Researcher: The target is the phosphate regulon transcriptional regulatory protein PhoB from Bacteroidota, possibly a single domain of it.

Target sequence: MFISKIHSIERRLNNDKDLNNLIEIKNITINPEKFEVLNDGNPLVLPRKEFEILYELAKHPGKVYTRDELLDKVWGNDIYVGERTIDVHIRKLREKLGNDLIQTIKGIGYKINA

Starting minibinder: SFKEAEKEFEKYLKKNPDNPEADAALYFVITLIEKNYIDEARKMFNKYVKDKKKALKEVKKLAKDEDDEDVKEALESFIKAIEAQ

A model of the two together, with the target as the first chain:
């Protein structure tokens, strides 16, 4: 059926788009559409804010994000937490992912090592 | 005041529904310390933080790595207050 073939093609294109949105850095795979993280191929469950911080850093490897930028992007304009909340979340990410992925830039903020 | 801090904590919980209450309490305590509301932070810690030993350990790690002298002093003052009680 011609219409059935068109729908099948549309589903494949959408699946390819999901695969093309994956971020792979070192041993980590991030799927932002599914909120999934694989560490050495193994599923890793992250609290929402830890995932959102990781994803923000991963979008621009090598870019240094200030604590205030991360607060704004992850918590938004109605922020009830101070900048040191970012430091706690980064520590928790390091506990789960190791110390080599996220670099501290003293006095400035954080980046992901490409 | 502590009562005002409790009202702000409740607002924080509503704005952050995906954050477990135990983690939320610690993050809010750290925010109070950063703003130098040490007595409110101590009372909030005592009332809402369930694993106090783990939480205090996190605060000590923050203080060790802190570059801002005013924030470092506030963190250390909080630690001292908790350990004295």
């Amino acid at each position: 059926m011609f219409i059935s073939k068109i729908h099948s093609i549309e589903r494949r294109l959408n699946n390819d788009k999901d695969l093309n949105n994956l971020i792979e850095i070192k041993n980590i795979t991030i799927n932002p559409e599914k909120f999934e993280v694989l560490n050495d191929g193994n599923p890793l469950v992250l609290p929402r804010k830890e995932f959102e911080i990781l994803y923000e850093l991963a979008k621009h490897p090598g870019k240094v994000y200030t604590r205030d930028e991360l607060l704004d992007k992850v918590w938004g304009n109605d922020i009830y937490v101070g900048e040191r909340t970012i430091d706690v979340h980064i520590r928790k990410l390091r506990e789960k992912l190791g110390n080599d992925l996220i670099q501290t830039i003293k006095g400035i903020g954080y980046k992901i090592n490409a | 005041s502590f009562k005002e801090a409790e009202k702000e904590f409740e607002k924080y919980l509503k704005k952050n529904p995906d954050n477990p209450e135990a983690d939320a309490a610690l993050y809010f305590v750290i925010t109070l310390i950063e703003k130098n509301y040490i007595d409110e932070a101590r009372k909030m810690f005592n009332k809402y933080v369930k694993d106090k030993k783990k939480a205090l350990k996190e605060v000590k790690k923050l203080a060790k790595d802190e570059d801002d002298e005013d924030v470092k002093e506030a963190l250390e003052s909080f630690i001292k207050a908790i350990e004295a009680q």

Modeller: However plausible, these structures and binding effects are computed, not measured.

Researcher: What happens with glutamate in place of the binder's Lys11, aspartate in place of Glu66 and asparagine in place of Asp67? On the target, Lys11 contacts Tyr80, Glu66 pairs with Arg84, and Asp67 grazes Lys106 and Gly107.

Modeller: The combination is predicted to be severely damaging. No reliable complex emerges, and no single mutation can be blamed.

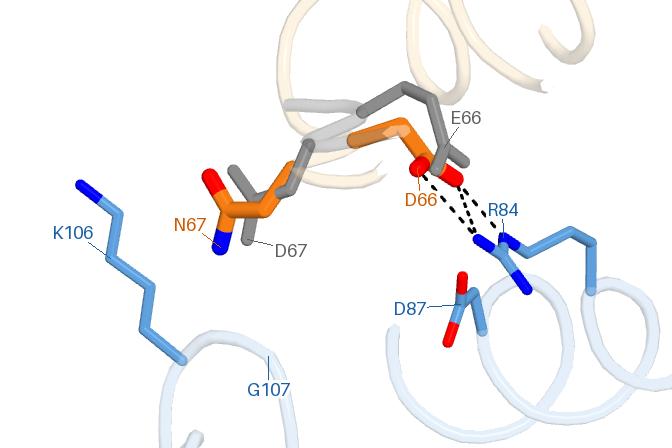
Aspartate replacing Glu66 and asparagine replacing Asp67 near Arg84 and Lys106, with old side chains gray, new ones orange and target residues blue. The close-ups each come from a single predicted structure, whose polar contacts are dashed; only those that persist from model to model count as bonds in the text.

Researcher: And phenylalanine in place of Leu62, which rests against the target's Asp87 and Val88 from the binder's fourth helix?

Modeller: That is predicted to be very damaging, leaving the binder's placement uncertain. The ring may be too bulky.

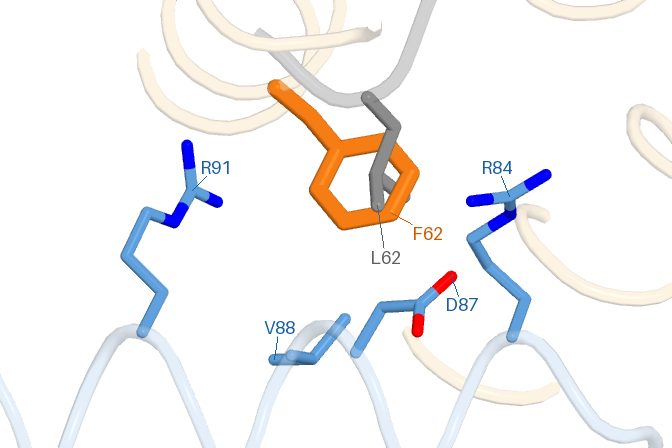
Phenylalanine replacing Leu62, by the target's Asp87 and Val88.

Researcher: What about lysine in place of that same Leu62?

Modeller: It too is predicted to be badly damaging, with no dependable pose. A positive charge probably sits poorly between the target's Arg84 and Arg91.

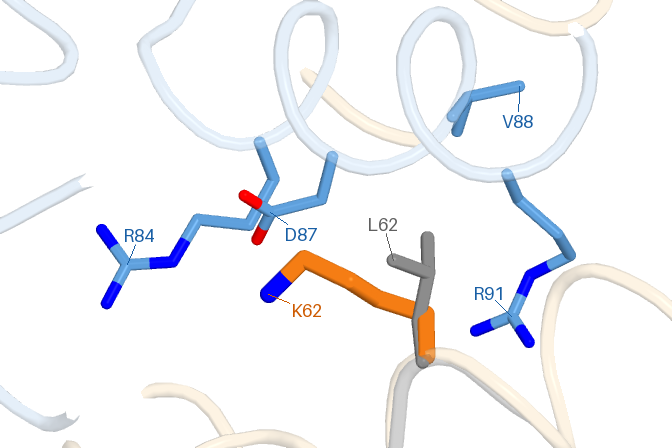
Lysine replacing Leu62, overlaid on the starting pose near the target's Arg84 and Arg91.

Researcher: Take alanine in place of Glu8, arginine in place of Tyr12, histidine in place of Tyr27 and asparagine in place of Glu66. On the target, Glu8 brushes Tyr80, Tyr12 meets Tyr80 and Val81, Tyr27 covers Thr85, Val88 and His89, and Glu66 pairs with Arg84.

Modeller: This variant is predicted to be severely damaging. No convincing complex forms, perhaps because both tyrosines give way to more polar residues.

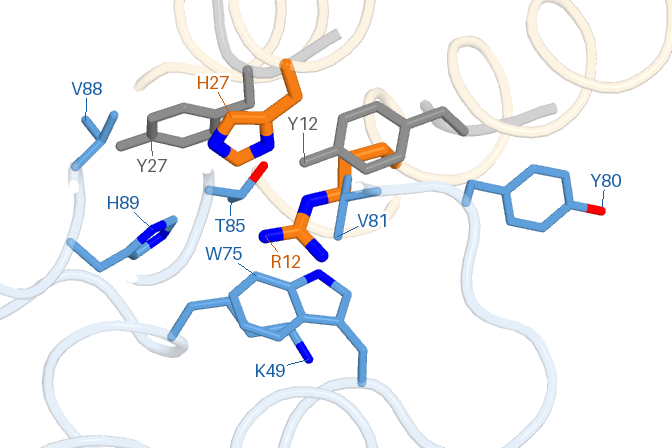
Histidine replacing Tyr27 and arginine replacing Tyr12, overlaid near the target's Val81 and Val88.

Researcher: How does phenylalanine fare in place of Lys61, which lies against the target's Arg91?

Modeller: It is predicted to be advantageous and becomes the template, the design that further mutations build on. Phe61 keeps that contact, although the salt bridges from Lys15 and Asp65 to the target disappear. The ring likely suits arginine's flat, charged group better than another positive charge does.

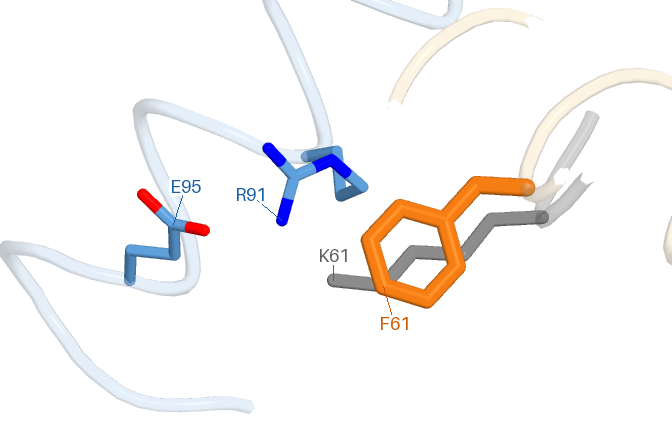
Phenylalanine replacing Lys61, beside the target's Arg91.

Researcher: Consider methionine in place of Glu4, tyrosine in place of Glu58, glutamate in place of Phe61 and threonine in place of Leu62. Glu4 has no stable contact, Glu58 and Phe61 engage the target's Arg91, and Leu62 its Asp87 and Val88.

Modeller: These are predicted to be tolerated, without gain, so the template stays. Tyr58 spreads over the target's Val88, Arg91, Lys92 and Glu95, Glu61 forms a salt bridge with Arg91, and Thr62 hydrogen-bonds to it. New contacts may simply offset old ones.

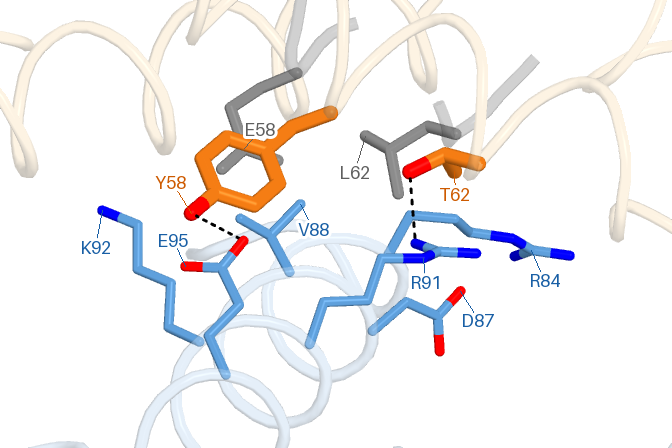
Tyrosine replacing Glu58 and threonine replacing Leu62, around the target's Val88 and Arg91.

Researcher: What of isoleucine in place of Glu6, phenylalanine in place of Leu26, aspartate in place of Glu66 and asparagine in place of Asp68? The first two lack steady contacts, Glu66 pairs with the target's Arg84, and Asp68 grazes it.

Modeller: The set is predicted to be tolerated, but is not kept. Asp66 preserves the salt bridge, suggesting that either acid serves.

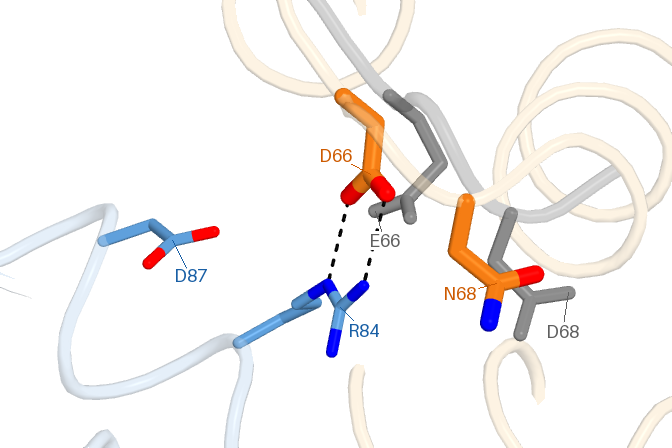
Aspartate replacing Glu66 and asparagine replacing Asp68, near the target's Arg84 and Asp87.

Researcher: Suppose we have lysine in place of Asp23, glutamate in place of Ile30, aspartate in place of Glu34 and tyrosine in place of Lys35. On the target, Asp23 skims Lys92 and Lys35 skims Ile79, while Ile30 leans on Arg84 and Glu34 hydrogen-bonds to the Glu83 and Arg84 backbone.

Modeller: That is predicted to be highly damaging, with no trustworthy pose. The shorter aspartate may miss the backbone, though the other mutations could contribute.

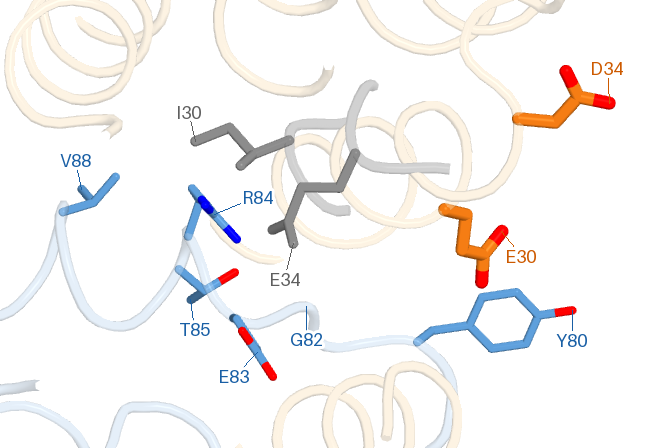
Aspartate replacing Glu34 and glutamate replacing Ile30, overlaid near the target's Glu83 and Arg84.

Researcher: And tryptophan in place of Tyr12, leucine in place of Phe28 and aspartate in place of Glu58? These contact the target's Val81, Tyr80 and Arg91, respectively.

Modeller: Together they are predicted to be severely damaging. Without a settled complex, the contacts cannot explain why.

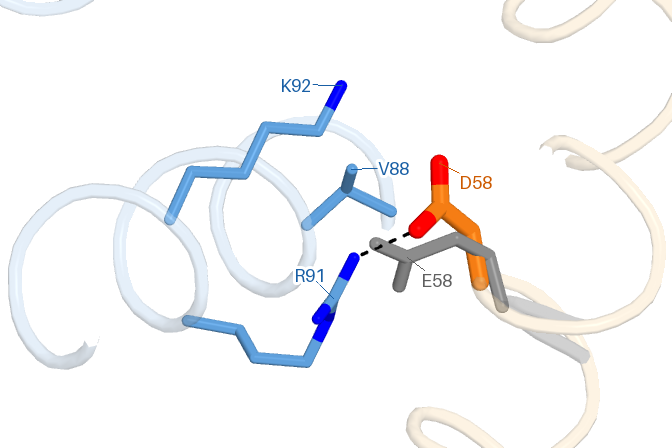
Aspartate replacing Glu58, near the target's Arg91 and Lys92.

Researcher: How about alanine in place of Tyr12, lysine in place of Glu34 and threonine in place of Glu58? That affects the contacts with the target's Val81, Arg84 backbone and Arg91.

Modeller: The variant is predicted to be very damaging and finds no clear pose. Losing two acids that face arginines plausibly contributes.

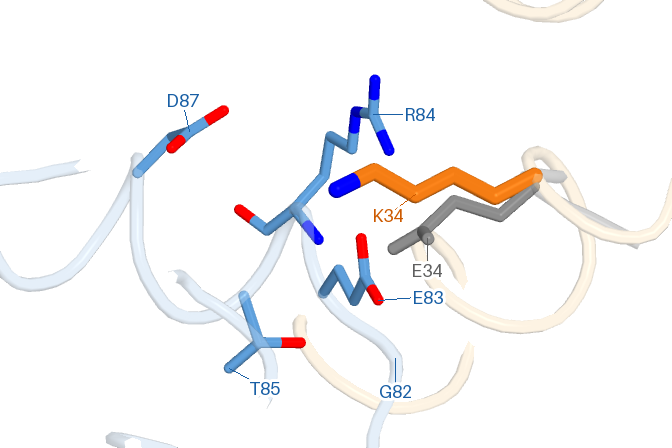
Lysine replacing Glu34, overlaid near the target's Gly82, Glu83 and Arg84.

Researcher: What comes of asparagine in place of Pro20, leucine in place of Glu34 and arginine in place of Phe61? Pro20 brushes the target's Pro47, Glu34 holds its backbone, and Phe61 covers its Arg91.

Modeller: This is predicted to be badly damaging, and the docking is unresolved. Leucine's side chain cannot hydrogen-bond, and Arg61 might repel the target's Arg91.

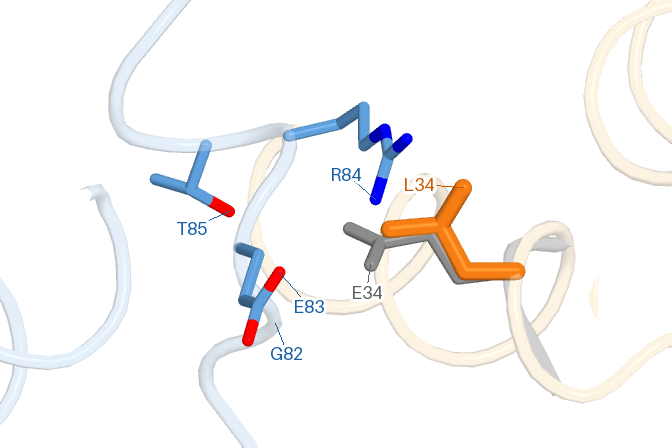
Leucine replacing Glu34, overlaid near the target's Glu83 and Arg84.

Researcher: Take methionine in place of Tyr27, methionine in place of Phe28 and isoleucine in place of Leu62. On the target, Tyr27 contacts Thr85, Val88, His89 and Lys92, Phe28 meets Tyr80, and Leu62 meets Asp87 and Val88.

Modeller: The trio is predicted to be advantageous and becomes the template. Met27 reaches the target's Trp75, Val81 and Thr85, Ile62 meets its Arg84, and Met28 has no steady contact. The binder's Tyr12 also gains Trp75. Flexible methionine may fit this hydrophobic patch better, but no mutation is isolated.

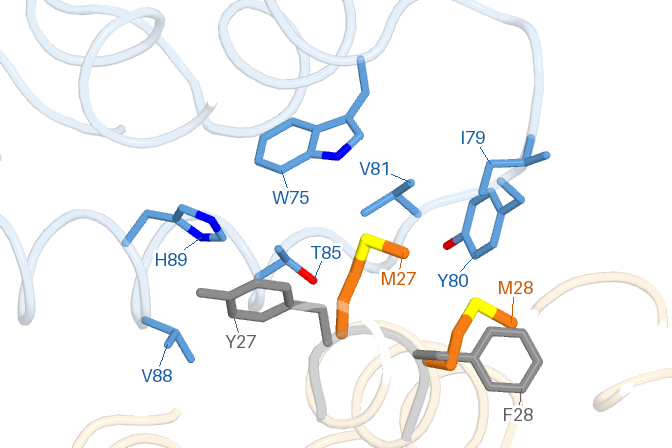
Methionines replacing Tyr27 and Phe28, near the target's Trp75, Tyr80 and Val81.

Researcher: What about tyrosine in place of Met27, lysine in place of Phe61 and serine in place of Asp68? Met27 occupies that patch, Phe61 covers the target's Arg91, and Asp68 grazes its Arg84.

Modeller: They are predicted to be strongly damaging. Tyr27 contacts the target's Thr85 and His89, leaving Trp75 and Val81, and Lys61 puts positive charge beside Arg91. Both reversions probably cost something.

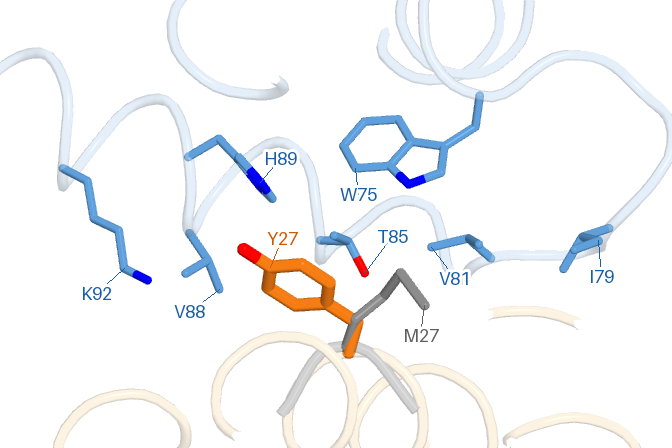
Tyrosine replacing Met27, among the target's Trp75, Thr85 and His89.

Researcher: And valine in place of Asp65, asparagine in place of Glu66 and methionine in place of Val71? Asp65 skims the target's Lys106, while Glu66 and Val71 engage its Arg84.

Modeller: The combination is predicted to be severely damaging, with no credible complex. Losing the acid beside Arg84 is one possible cause.

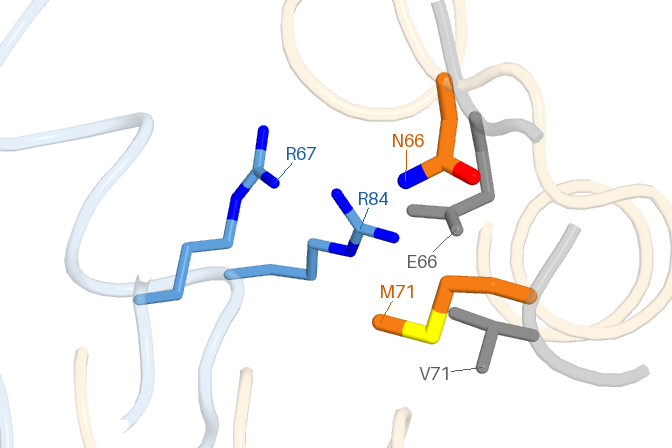
Asparagine replacing Glu66 and methionine replacing Val71, near the target's Arg67 and Arg84.

Researcher: Consider aspartate in place of Glu21, proline in place of Ala24, glutamate in place of Lys57 and aspartate in place of Glu58. Only Glu58 has a steady partner, the target's Arg91.

Modeller: This variant is predicted to be advantageous and becomes the template. Asp58 forms salt bridges with the target's Arg91 and Lys92, Glu57 grazes Arg91, and Ile30 gains Val88, although Asp18 and Asp23 lose salt bridges. Extra negative charge likely suits this basic stretch. Asp58 also appeared in a damaging variant, so context seems to matter.

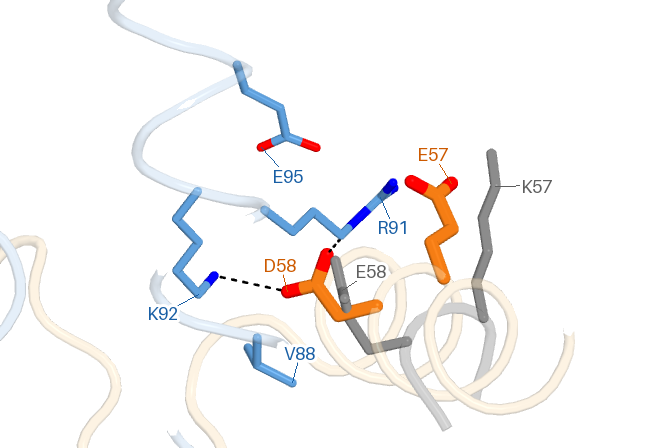
Aspartate replacing Glu58 and glutamate replacing Lys57, near the target's Arg91 and Lys92.

Researcher: What does leucine do in place of Tyr12, which hydrogen-bonds to the target's Trp75 and rests on it and Ile79?

Modeller: On its own it is predicted to be very damaging. Leu12 touches the target's Ile79 and Val81 but loses Trp75, so the ring and its hydrogen bond probably matter.

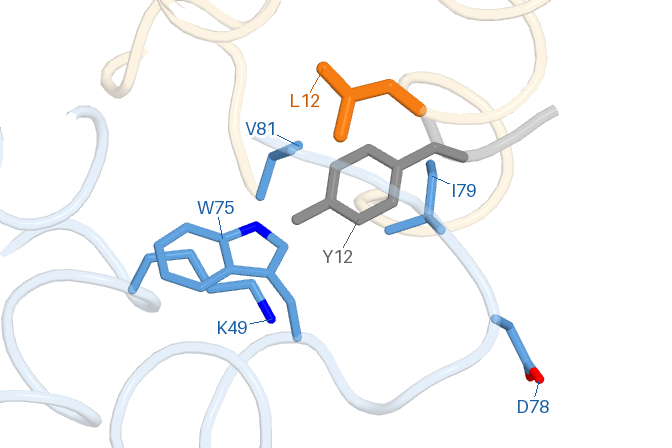
Leucine replacing Tyr12, near the target's Trp75, Ile79 and Val81.

Researcher: How about isoleucine in place of Phe9, methionine in place of Leu26, glutamine in place of Asp58 and glutamate in place of Val71? Phe9 lacks steady contacts, Leu26 brushes the target's Val88 and Lys92, Asp58 bridges its Arg91 and Lys92, and Val71 meets its Arg84.

Modeller: These are predicted to be highly damaging, leaving no reliable pose. Neutral glutamine cannot form those salt bridges, which may contribute.

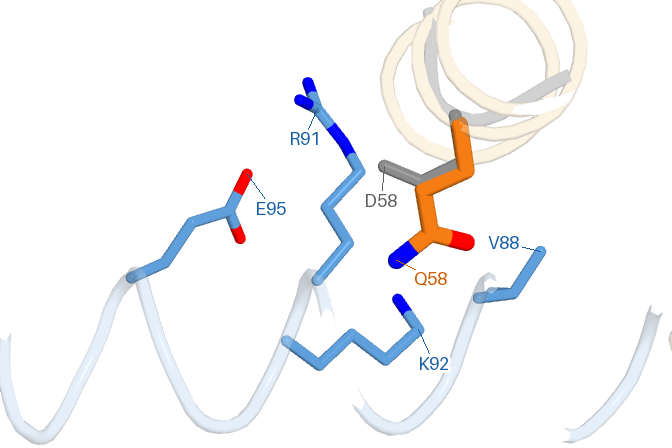
Glutamine replacing Asp58, overlaid near the target's Arg91 and Lys92.

Researcher: And alanine in place of Glu8, glycine in place of Asn19, tryptophan in place of Phe61 and isoleucine in place of Val71? On the target, Glu8 grazes Ile79, Asn19 skims Val45 through Pro47, Phe61 covers Arg91, and Val71 meets Arg84.

Modeller: The set is predicted to be damaging. Trp61 keeps the target's Arg91, but Ile71 only brushes Arg84, and the binder's Glu34 loses its salt bridge there. A looser hold on Arg84 may be responsible.

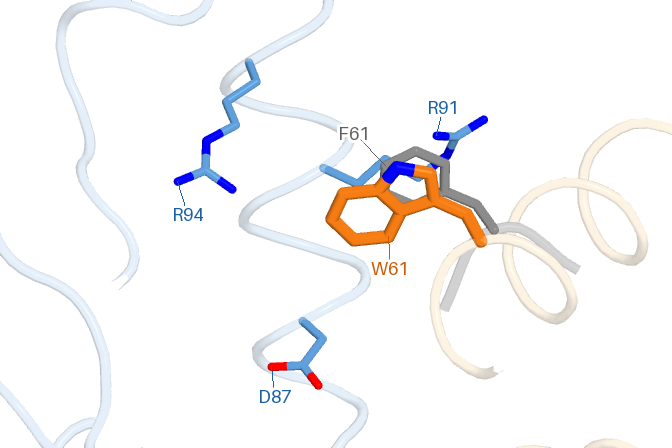
Tryptophan replacing Phe61, near the target's Arg91 and Arg94.

Researcher: Which design is best overall?

Modeller: The one carrying Asp21, Pro24, Met27, Met28, Glu57, Asp58, Phe61 and Ile62, which is predicted to be far better than the start: SFKEAEKEFEKYLKKNPDNPDADPALMMVITLIEKNYIDEARKMFNKYVKDKKKALEDVKFIAKDEDDEDVKEALESFIKAIEAQ

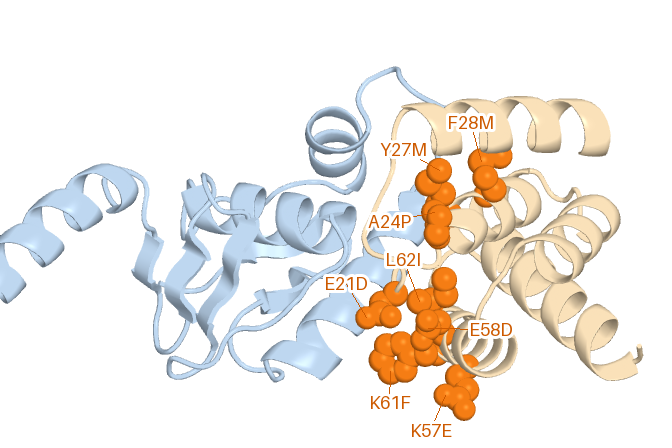
The final complex, with the target pale blue, the binder pale orange and changed side chains as orange spheres.

Researcher: What does this target want from a binder?

Modeller: For the target's hydrophobic patch of Trp75, Ile79 and Val81, the predictions favor tyrosine at binder position 12 and methionine at 27. Around its Arg84, they favor Glu34 reaching the backbone, an acid at 66, and aliphatic Ile30 and Val71. Its Arg91 and Lys92 suit Asp58, with Phe61 against Arg91 and a modestly sized, uncharged residue at 62.

Single mutations argue against leucine at 12, lysine at 61, and phenylalanine or lysine at 62. Combined mutations suggest, less firmly, avoiding changes to Glu34 or loss of the charge at 66.